# A nanobody against an ABM domain-containing protein from Saccharomonospora viridis

Target sequence: MEIRAIAEMRIKPGVEIATVVECARQISSRAEEQDSATIAHNYYVDANRRLLVAHEHYEDSEAMIAHLNNMDPDVTQTLMSSVEVLSMRIFGKVSDELREMLTDFGSPSSSISSVGFTRR

Starting nanobody, numbered sequentially along the chain: EVQLQASGGGLVQAGGSLRLSCAASGSGFFIPSMAWYRQSPGKERELVAKSRLVGTEYADSVKGRFTISNDAAKNTVDLQMNSLKPEDTAVYYCNAKAFVAVRGGSKKVDVWGQGTQVTVSS

Predicted structure:
Amino acid sequence: MEIRAIAEMRIKPGVEIATVVECARQISSRAEEQDSATIAHNYYVDANRRLLVAHEHYEDSEAMIAHLNNMDPDVTQTLMSSVEVLSMRIFGKVSDELREMLTDFGSPSSSISSVGFTRR
Amino acid sequence: EVQLQASGGGLVQAGGSLRLSCAASGSGFFIPSMAWYRQSPGKERELVAKSRLVGTEYADSVKGRFTISNDAAKNTVDLQMNSLKPEDTAVYYCNAKAFVAVRGGSKKVDVWGQGTQVTVSS
């Protein structure tokens, strides 16, 4: 079952938005190059509200685990030190292994039931 | 590698305060979670407080008296301990769950600092 994740972050006062956007670009580019089972990894910025939103889409739990293990720790640390994570939502069937890995990030909400369609 | 250095322990009168600090050092790491544990003589090590990317957790016995805080830019986690009781006497250990750089990615490691003694006299 595909996994989707949405993370909402507030950019800390005094942090240049451009610094955060560059970290996000590097994470997204590395995922595009190296994480073939990551379907999408996008960041959206609302400069007026100093919000950064990540929209992530993975083929399955193993794909998300691989992405988390392939991220550059230094770039990730720079991003995470520049923001306050407001929420993290996971959609799909989270495996026990992925759930265990995610416990160190917090207690993300997860949902398994869905209604709708994806056009081909 | 990542190493943890704890500081701030000592002797204090009941009702007093102490602040413990734990700093992560090294290179090529990302730490989503840091925590304080404690161990009293004759007891097992227990969680005192944990700070994650989202949320904090406290042992019931310390809620309202202790506050965990982190500074991700400095890779530090502090434990502010107020209204200390003799029952809080223990060796306090900091812990980090970290991703450390390896060839071709990272790996998750569980890192422990050396203990620091906190003694609360009546």

All structures and outcomes here come from computation rather than experiment.

## Step 1: G28S/R52M

G28S/R52M outperforms the starting design in silico and is carried forward. In the binder's CDR1, Ser28 offers a side-chain hydrogen bond to target Asp74, previously held through the backbone. In CDR2, Met52 gives up arginine's contacts with target Thr103 and Phe105 but stays against Asp104 and Gly106. Binder Lys50 gains a salt bridge to Asp104, perhaps helped by the removal of a neighbouring positive charge. Either swap could be responsible.

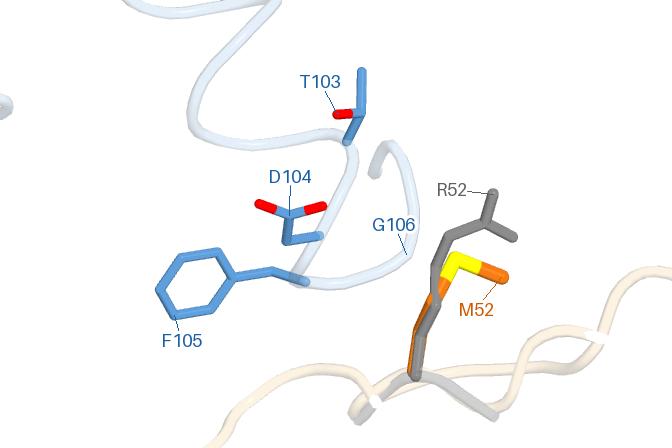
R52M beside target Thr103, Asp104, Phe105 and Gly106, with the old side chain gray, the new one orange and target residues blue. Dashes in these pictures mark polar contacts in a single prediction; the text follows the consensus of the predictions, so the two can differ.

## Step 2: S28N/F99W

In silico, S28N/F99W is about level with the best design so far, which stays in place. Binder Asn28 rests against target Asp74 and bonds to it through the backbone. In CDR3, Trp99 keeps phenylalanine's contact with target Phe105, reaches Met101 and hydrogen-bonds to Asn69. The larger ring appears to fit, but the added contacts bring no net benefit.

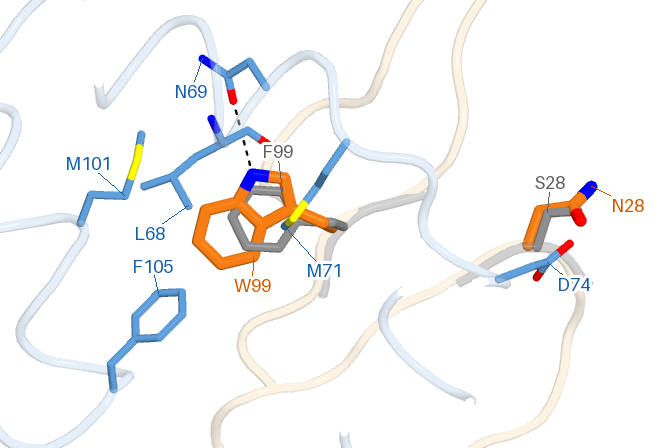
F99W and S28N with target Asn69, Asp74, Met101 and Phe105.

## Step 3: M52H/K108N

M52H/K108N underperforms in silico and is dropped. Binder His52 trades contact with target Asp104 for Phe105, while the short, neutral Asn108 in CDR3 cannot reproduce lysine's salt bridge to Asp104. Binder Lys50 loses its bridge too, and Val54 loses target Met88 and its backbone bond to Phe105. Leaving the aspartate with fewer partners is a plausible cost.

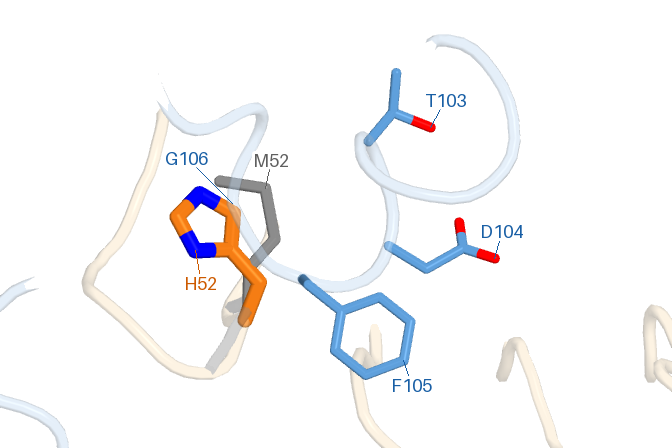
M52H beside target Thr103, Asp104, Phe105 and Gly106.

## Step 4: F30H/M52A

With F30H/M52A, the design underperforms in silico, so neither swap is kept. Phe30, in the binder's CDR1, lies across target Pro73, Thr76, Gln77, Met80 and Phe105. Histidine hydrogen-bonds to Gln77 but loses Phe105, and its polar ring probably suits this largely nonpolar patch less well. Binder Ala52 is too short for more than glancing contact, and the Lys50 salt bridge disappears. New hydrogen bonds to the target backbone do not compensate.

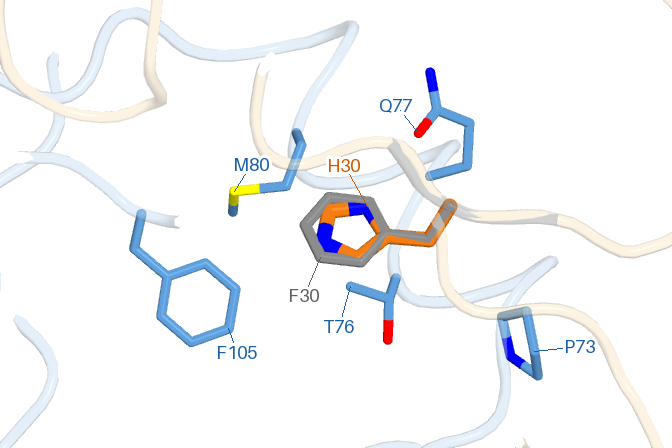
F30H among target Pro73, Thr76, Gln77, Met80 and Phe105.

## Step 5: M52F/K97E

M52F/K97E is set aside because it underperforms in silico. Binder Phe52 touches more of the target than methionine, spanning Thr103 to Gly106. In CDR3, however, Glu97 puts a negative charge where lysine lay against target Asp104. Repulsion is a likely explanation, although the aromatic swap may contribute.

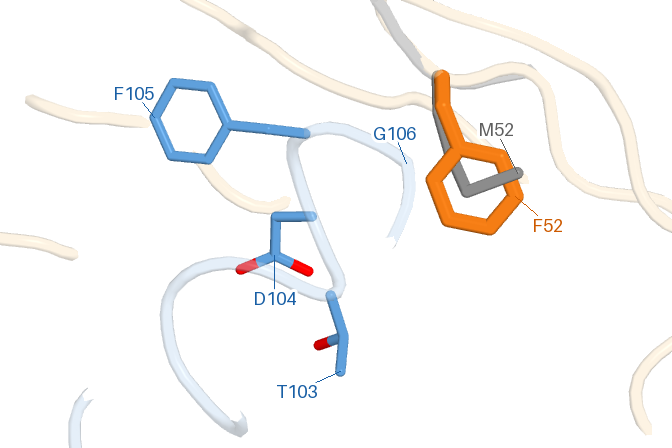
M52F with target Thr103, Asp104, Phe105 and Gly106.

## Step 6: F30L/P32G

F30L/P32G underperforms in silico by a wide margin and is discarded. Binder Leu30 is hydrophobic but no longer reaches target Met80 or Phe105. Gly32 removes the proline ring that sat against target Asp104 and Phe105, and may make CDR1 more flexible. Binder Ile31 also loses its backbone bond to Gln77, and Lys50 its salt bridge, suggesting a disturbance beyond the swapped residues.

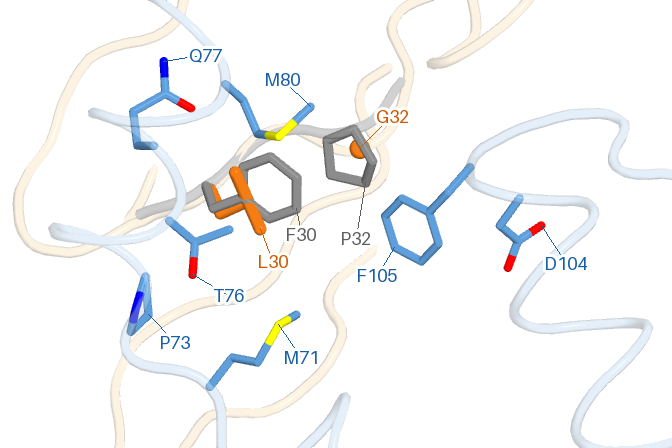
F30L and P32G with target Pro73, Thr76, Gln77, Met80, Asp104 and Phe105.

## Step 7: S28R/F30M

The best design so far stays, as S28R/F30M underperforms it in silico. Binder Arg28 forms salt bridges with target Asp72 and Asp74, while Met30 keeps phenylalanine's partners except Phe105. Salt bridges near the surface often yield little because water competes for the charges, and here they may not repay the exchange of a broad ring for a flexible chain.

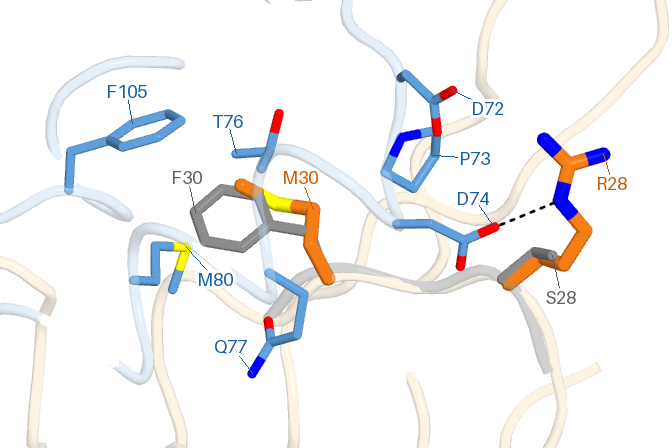
F30M and S28R with target Asp72, Pro73, Asp74, Thr76, Gln77, Met80 and Phe105.

## Step 8: I31Y/V54T

I31Y/V54T underperforms in silico and is not retained. In the binder's CDR1, Tyr31 keeps the backbone bond to target Gln77 and also leans against it. In CDR2, Thr54 preserves valine's contacts and adds hydrogen bonds to the backbone of target Phe105 and Gly106. Binder Ala72, in the framework, loses its bond to Gln77. The contacts do not clearly explain the result, though a hydroxyl beside target Val85 and Met88 may be costly to bury.

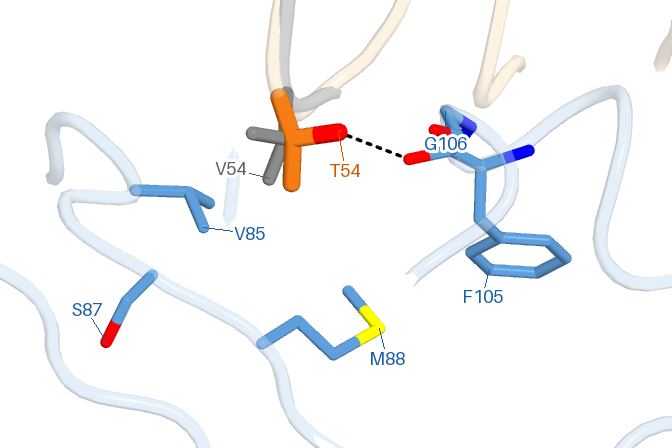
V54T near target Val85, Met88, Phe105 and Gly106.

## Step 9: F30H/K97R

In silico, F30H/K97R underperforms the best design so far and goes no further. Binder Arg97 adds a salt bridge to target Asp104, but His30 again loses Phe105. Binder Ile31 loses its bond to target Gln77, and Val54 and Ala72 leave Met88 and Ser81, respectively. Histidine at position 30 has now accompanied different swaps with the same result, making it the likelier liability.

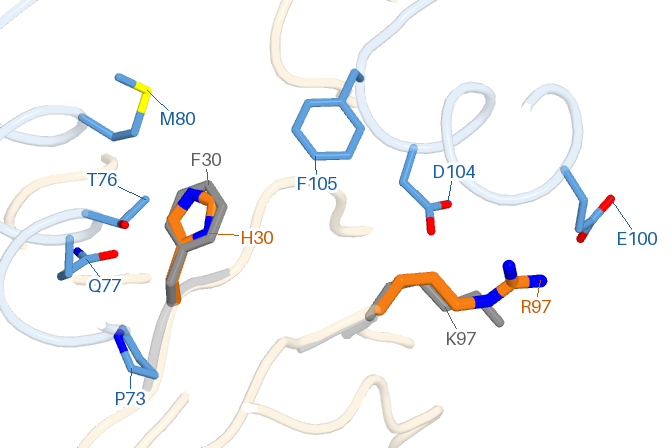
F30H and K97R with target Pro73, Thr76, Gln77, Met80, Asp104 and Phe105.

## Step 10: S106A/D110S

S106A/D110S outperforms in silico and becomes the best design so far. Both swaps lie in the binder's CDR3. Ala106 loses serine's side-chain bond to target Asn69 but keeps the backbone bond and the contact with Pro73. Position 110 has no lasting target contact before or after. Binder Phe30 and Phe99 now reach target Met71, so the loops may settle differently. Removing a negative charge could also help near an acidic surface.

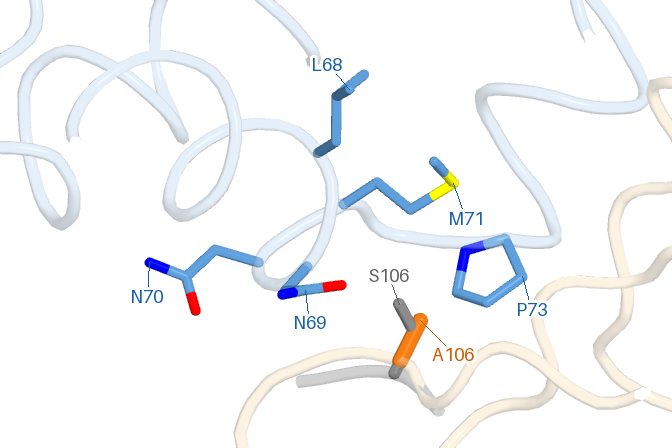
S106A beside target Asn69, Met71 and Pro73.

## Step 11: P32G/M52Y/A101L

P32G/M52Y/A101L underperforms heavily in silico and is abandoned. Binder Tyr52 spans target Thr103 to Gly106, and Leu101 in CDR3 meets Pro73 as alanine did. Gly32 again largely withdraws from target Asp104 and Phe105, and the binder's contacts with Met71 and Met88 vanish. P32G is shared with the large setback of step 6, which implicates the loss of proline without isolating it.

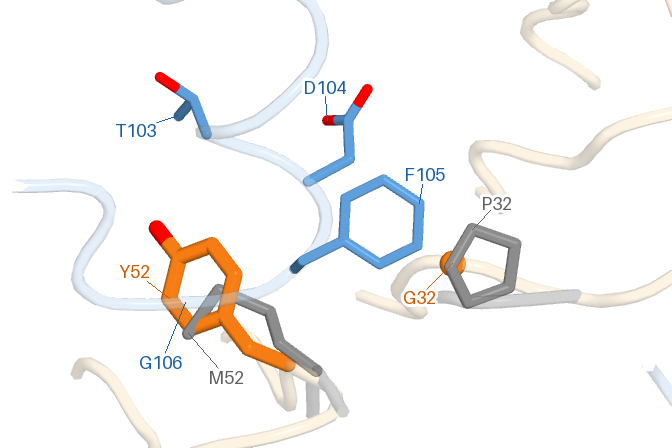
M52Y and P32G with target Thr103, Asp104, Phe105 and Gly106.

## Step 12: M52E/K108L

The pair M52E/K108L underperforms in silico and is left behind. Binder Glu52 retains only target Gly106, its charge being a poor match for nearby Asp104. Leu108 gives up lysine's salt bridge and only grazes target Met101 and Asp104. Binder Lys97 now bridges to the aspartate, but Val54 loses its backbone bond to Phe105. Both swaps plausibly loosen the fit here.

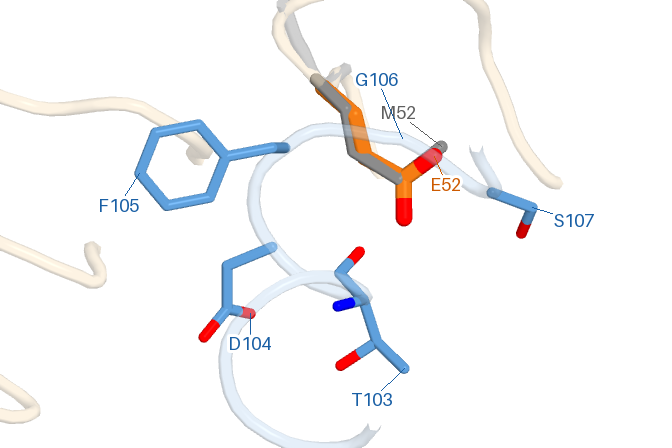
M52E beside target Thr103, Asp104, Phe105 and Gly106.

## Step 13: S28G/S33H/K108Y

S28G/S33H/K108Y outperforms the best design so far in silico and replaces it. Binder Gly28 gives up the bond to target Asp74, while His33 in CDR1 adds one to the backbone of Asp104. Tyr108 exchanges the salt bridge for a hydrogen bond to Asp104 and lays its ring against that residue, Met101 and Phe105. Unlike asparagine or leucine, it supplies both a polar partner and broad packing, which may explain part of the gain.

Binder Leu53 also gains a backbone bond to target Phe105. Phe30 loses Met71 and Phe105, so those particular contacts appear dispensable.

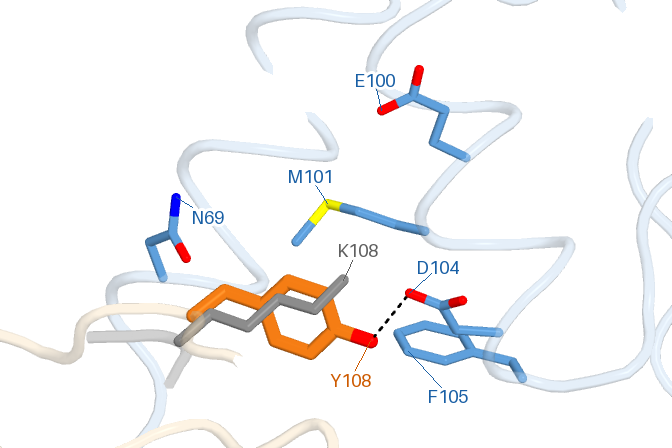
K108Y with target Met101, Asp104 and Phe105.

## Step 14: G28Y/F30N

G28Y/F30N underperforms in silico, and the design from step 13 stands. Binder Tyr28 only brushes target Gln77. The small, polar Asn30 keeps Thr76 but loses Pro73, Gln77 and Met80. Neighbouring binder Phe29 moves onto Pro73 and Thr76, yet Ala72 detaches from target Gln77 and Ser81, and Val54 from Val85. The neighbour seems an incomplete substitute for Phe30.

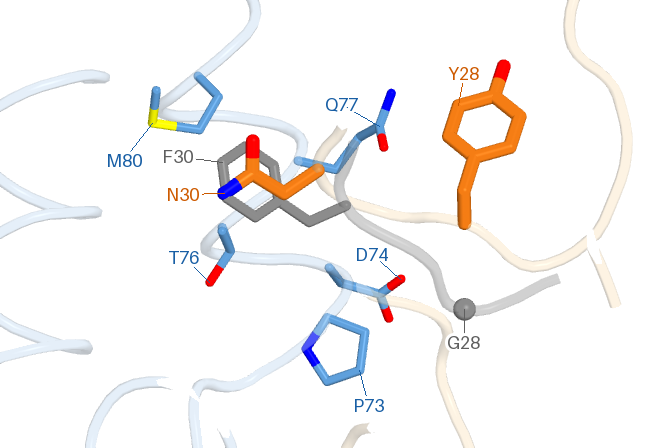
F30N and G28Y with target Pro73, Asp74, Thr76, Gln77 and Met80.

## Step 15: G28S/A106S

G28S/A106S performs about the same in silico as the best design so far and is not adopted. Binder Ser28 restores the hydrogen bond to target Asp74, and Ser106 restores its side-chain bond to the Asn69 backbone and touches Pro73. These bonds seem to add little. This hints that the gains in steps 10 and 13 owe more to the other swaps made there.

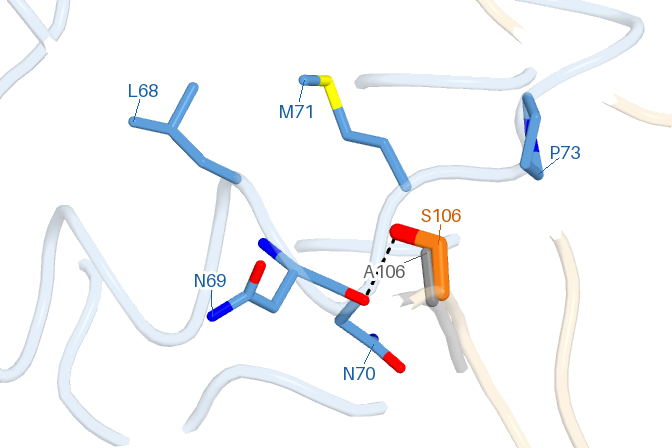
A106S beside target Asn69, Met71 and Pro73.

## The resulting design

The overall best is the design from step 13, carrying S33H/R52M/S106A/K108Y/D110S, with position 28 back to glycine. It far outperforms the starting nanobody in silico, and its interface is predicted with confidence.

Final sequence: EVQLQASGGGLVQAGGSLRLSCAASGSGFFIPHMAWYRQSPGKERELVAKSMLVGTEYADSVKGRFTISNDAAKNTVDLQMNSLKPEDTAVYYCNAKAFVAVRGGAKYVSVWGQGTQVTVSS

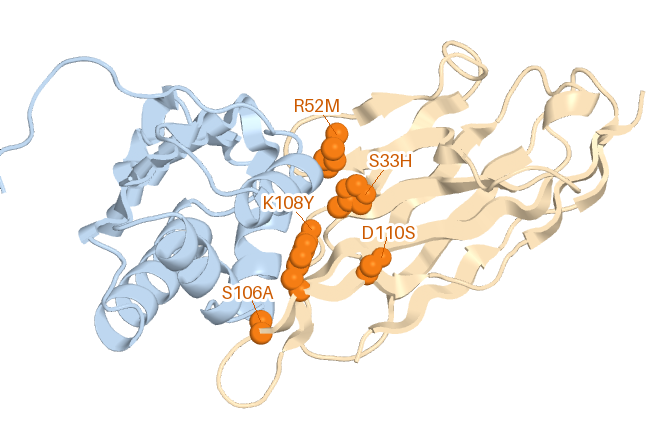
The final complex, with the target pale blue, the binder pale orange and side chains that differ from the start as orange spheres.

## What this target wants from a binder

The predictions favor surrounding target Asp104 and Phe105 with both polar partners and nonpolar surface. Binder Lys97 supplies a positive charge, His33 and Tyr108 supply hydrogen bonds, and Pro32, Met52, Phe99 and Tyr108 enclose Phe105. Binder Leu53 and Val54 bond to its backbone, with the hydrophobic valine also meeting target Val85.

On the target helix bearing Pro73, Thr76, Gln77 and Met80, the predictions favor a large, nonpolar ring at binder position 30. Framework Ala72 and Asn75 add bonds to target Gln77. Small residues suffice at binder positions 28 and 106, the latter holding target Asn69 through its backbone.

Because every swap is tested alongside others, the cautions are inferences. The predictions disfavor glycine at binder position 32, smaller or polar replacements for Phe30, acidic residues at 52 or 97, and side chains at 108 that cannot engage target Asp104. No tested replacement for Met52 appears in an improved design, and extra hydrogen bonds or salt bridges do not reliably improve the computed outcome.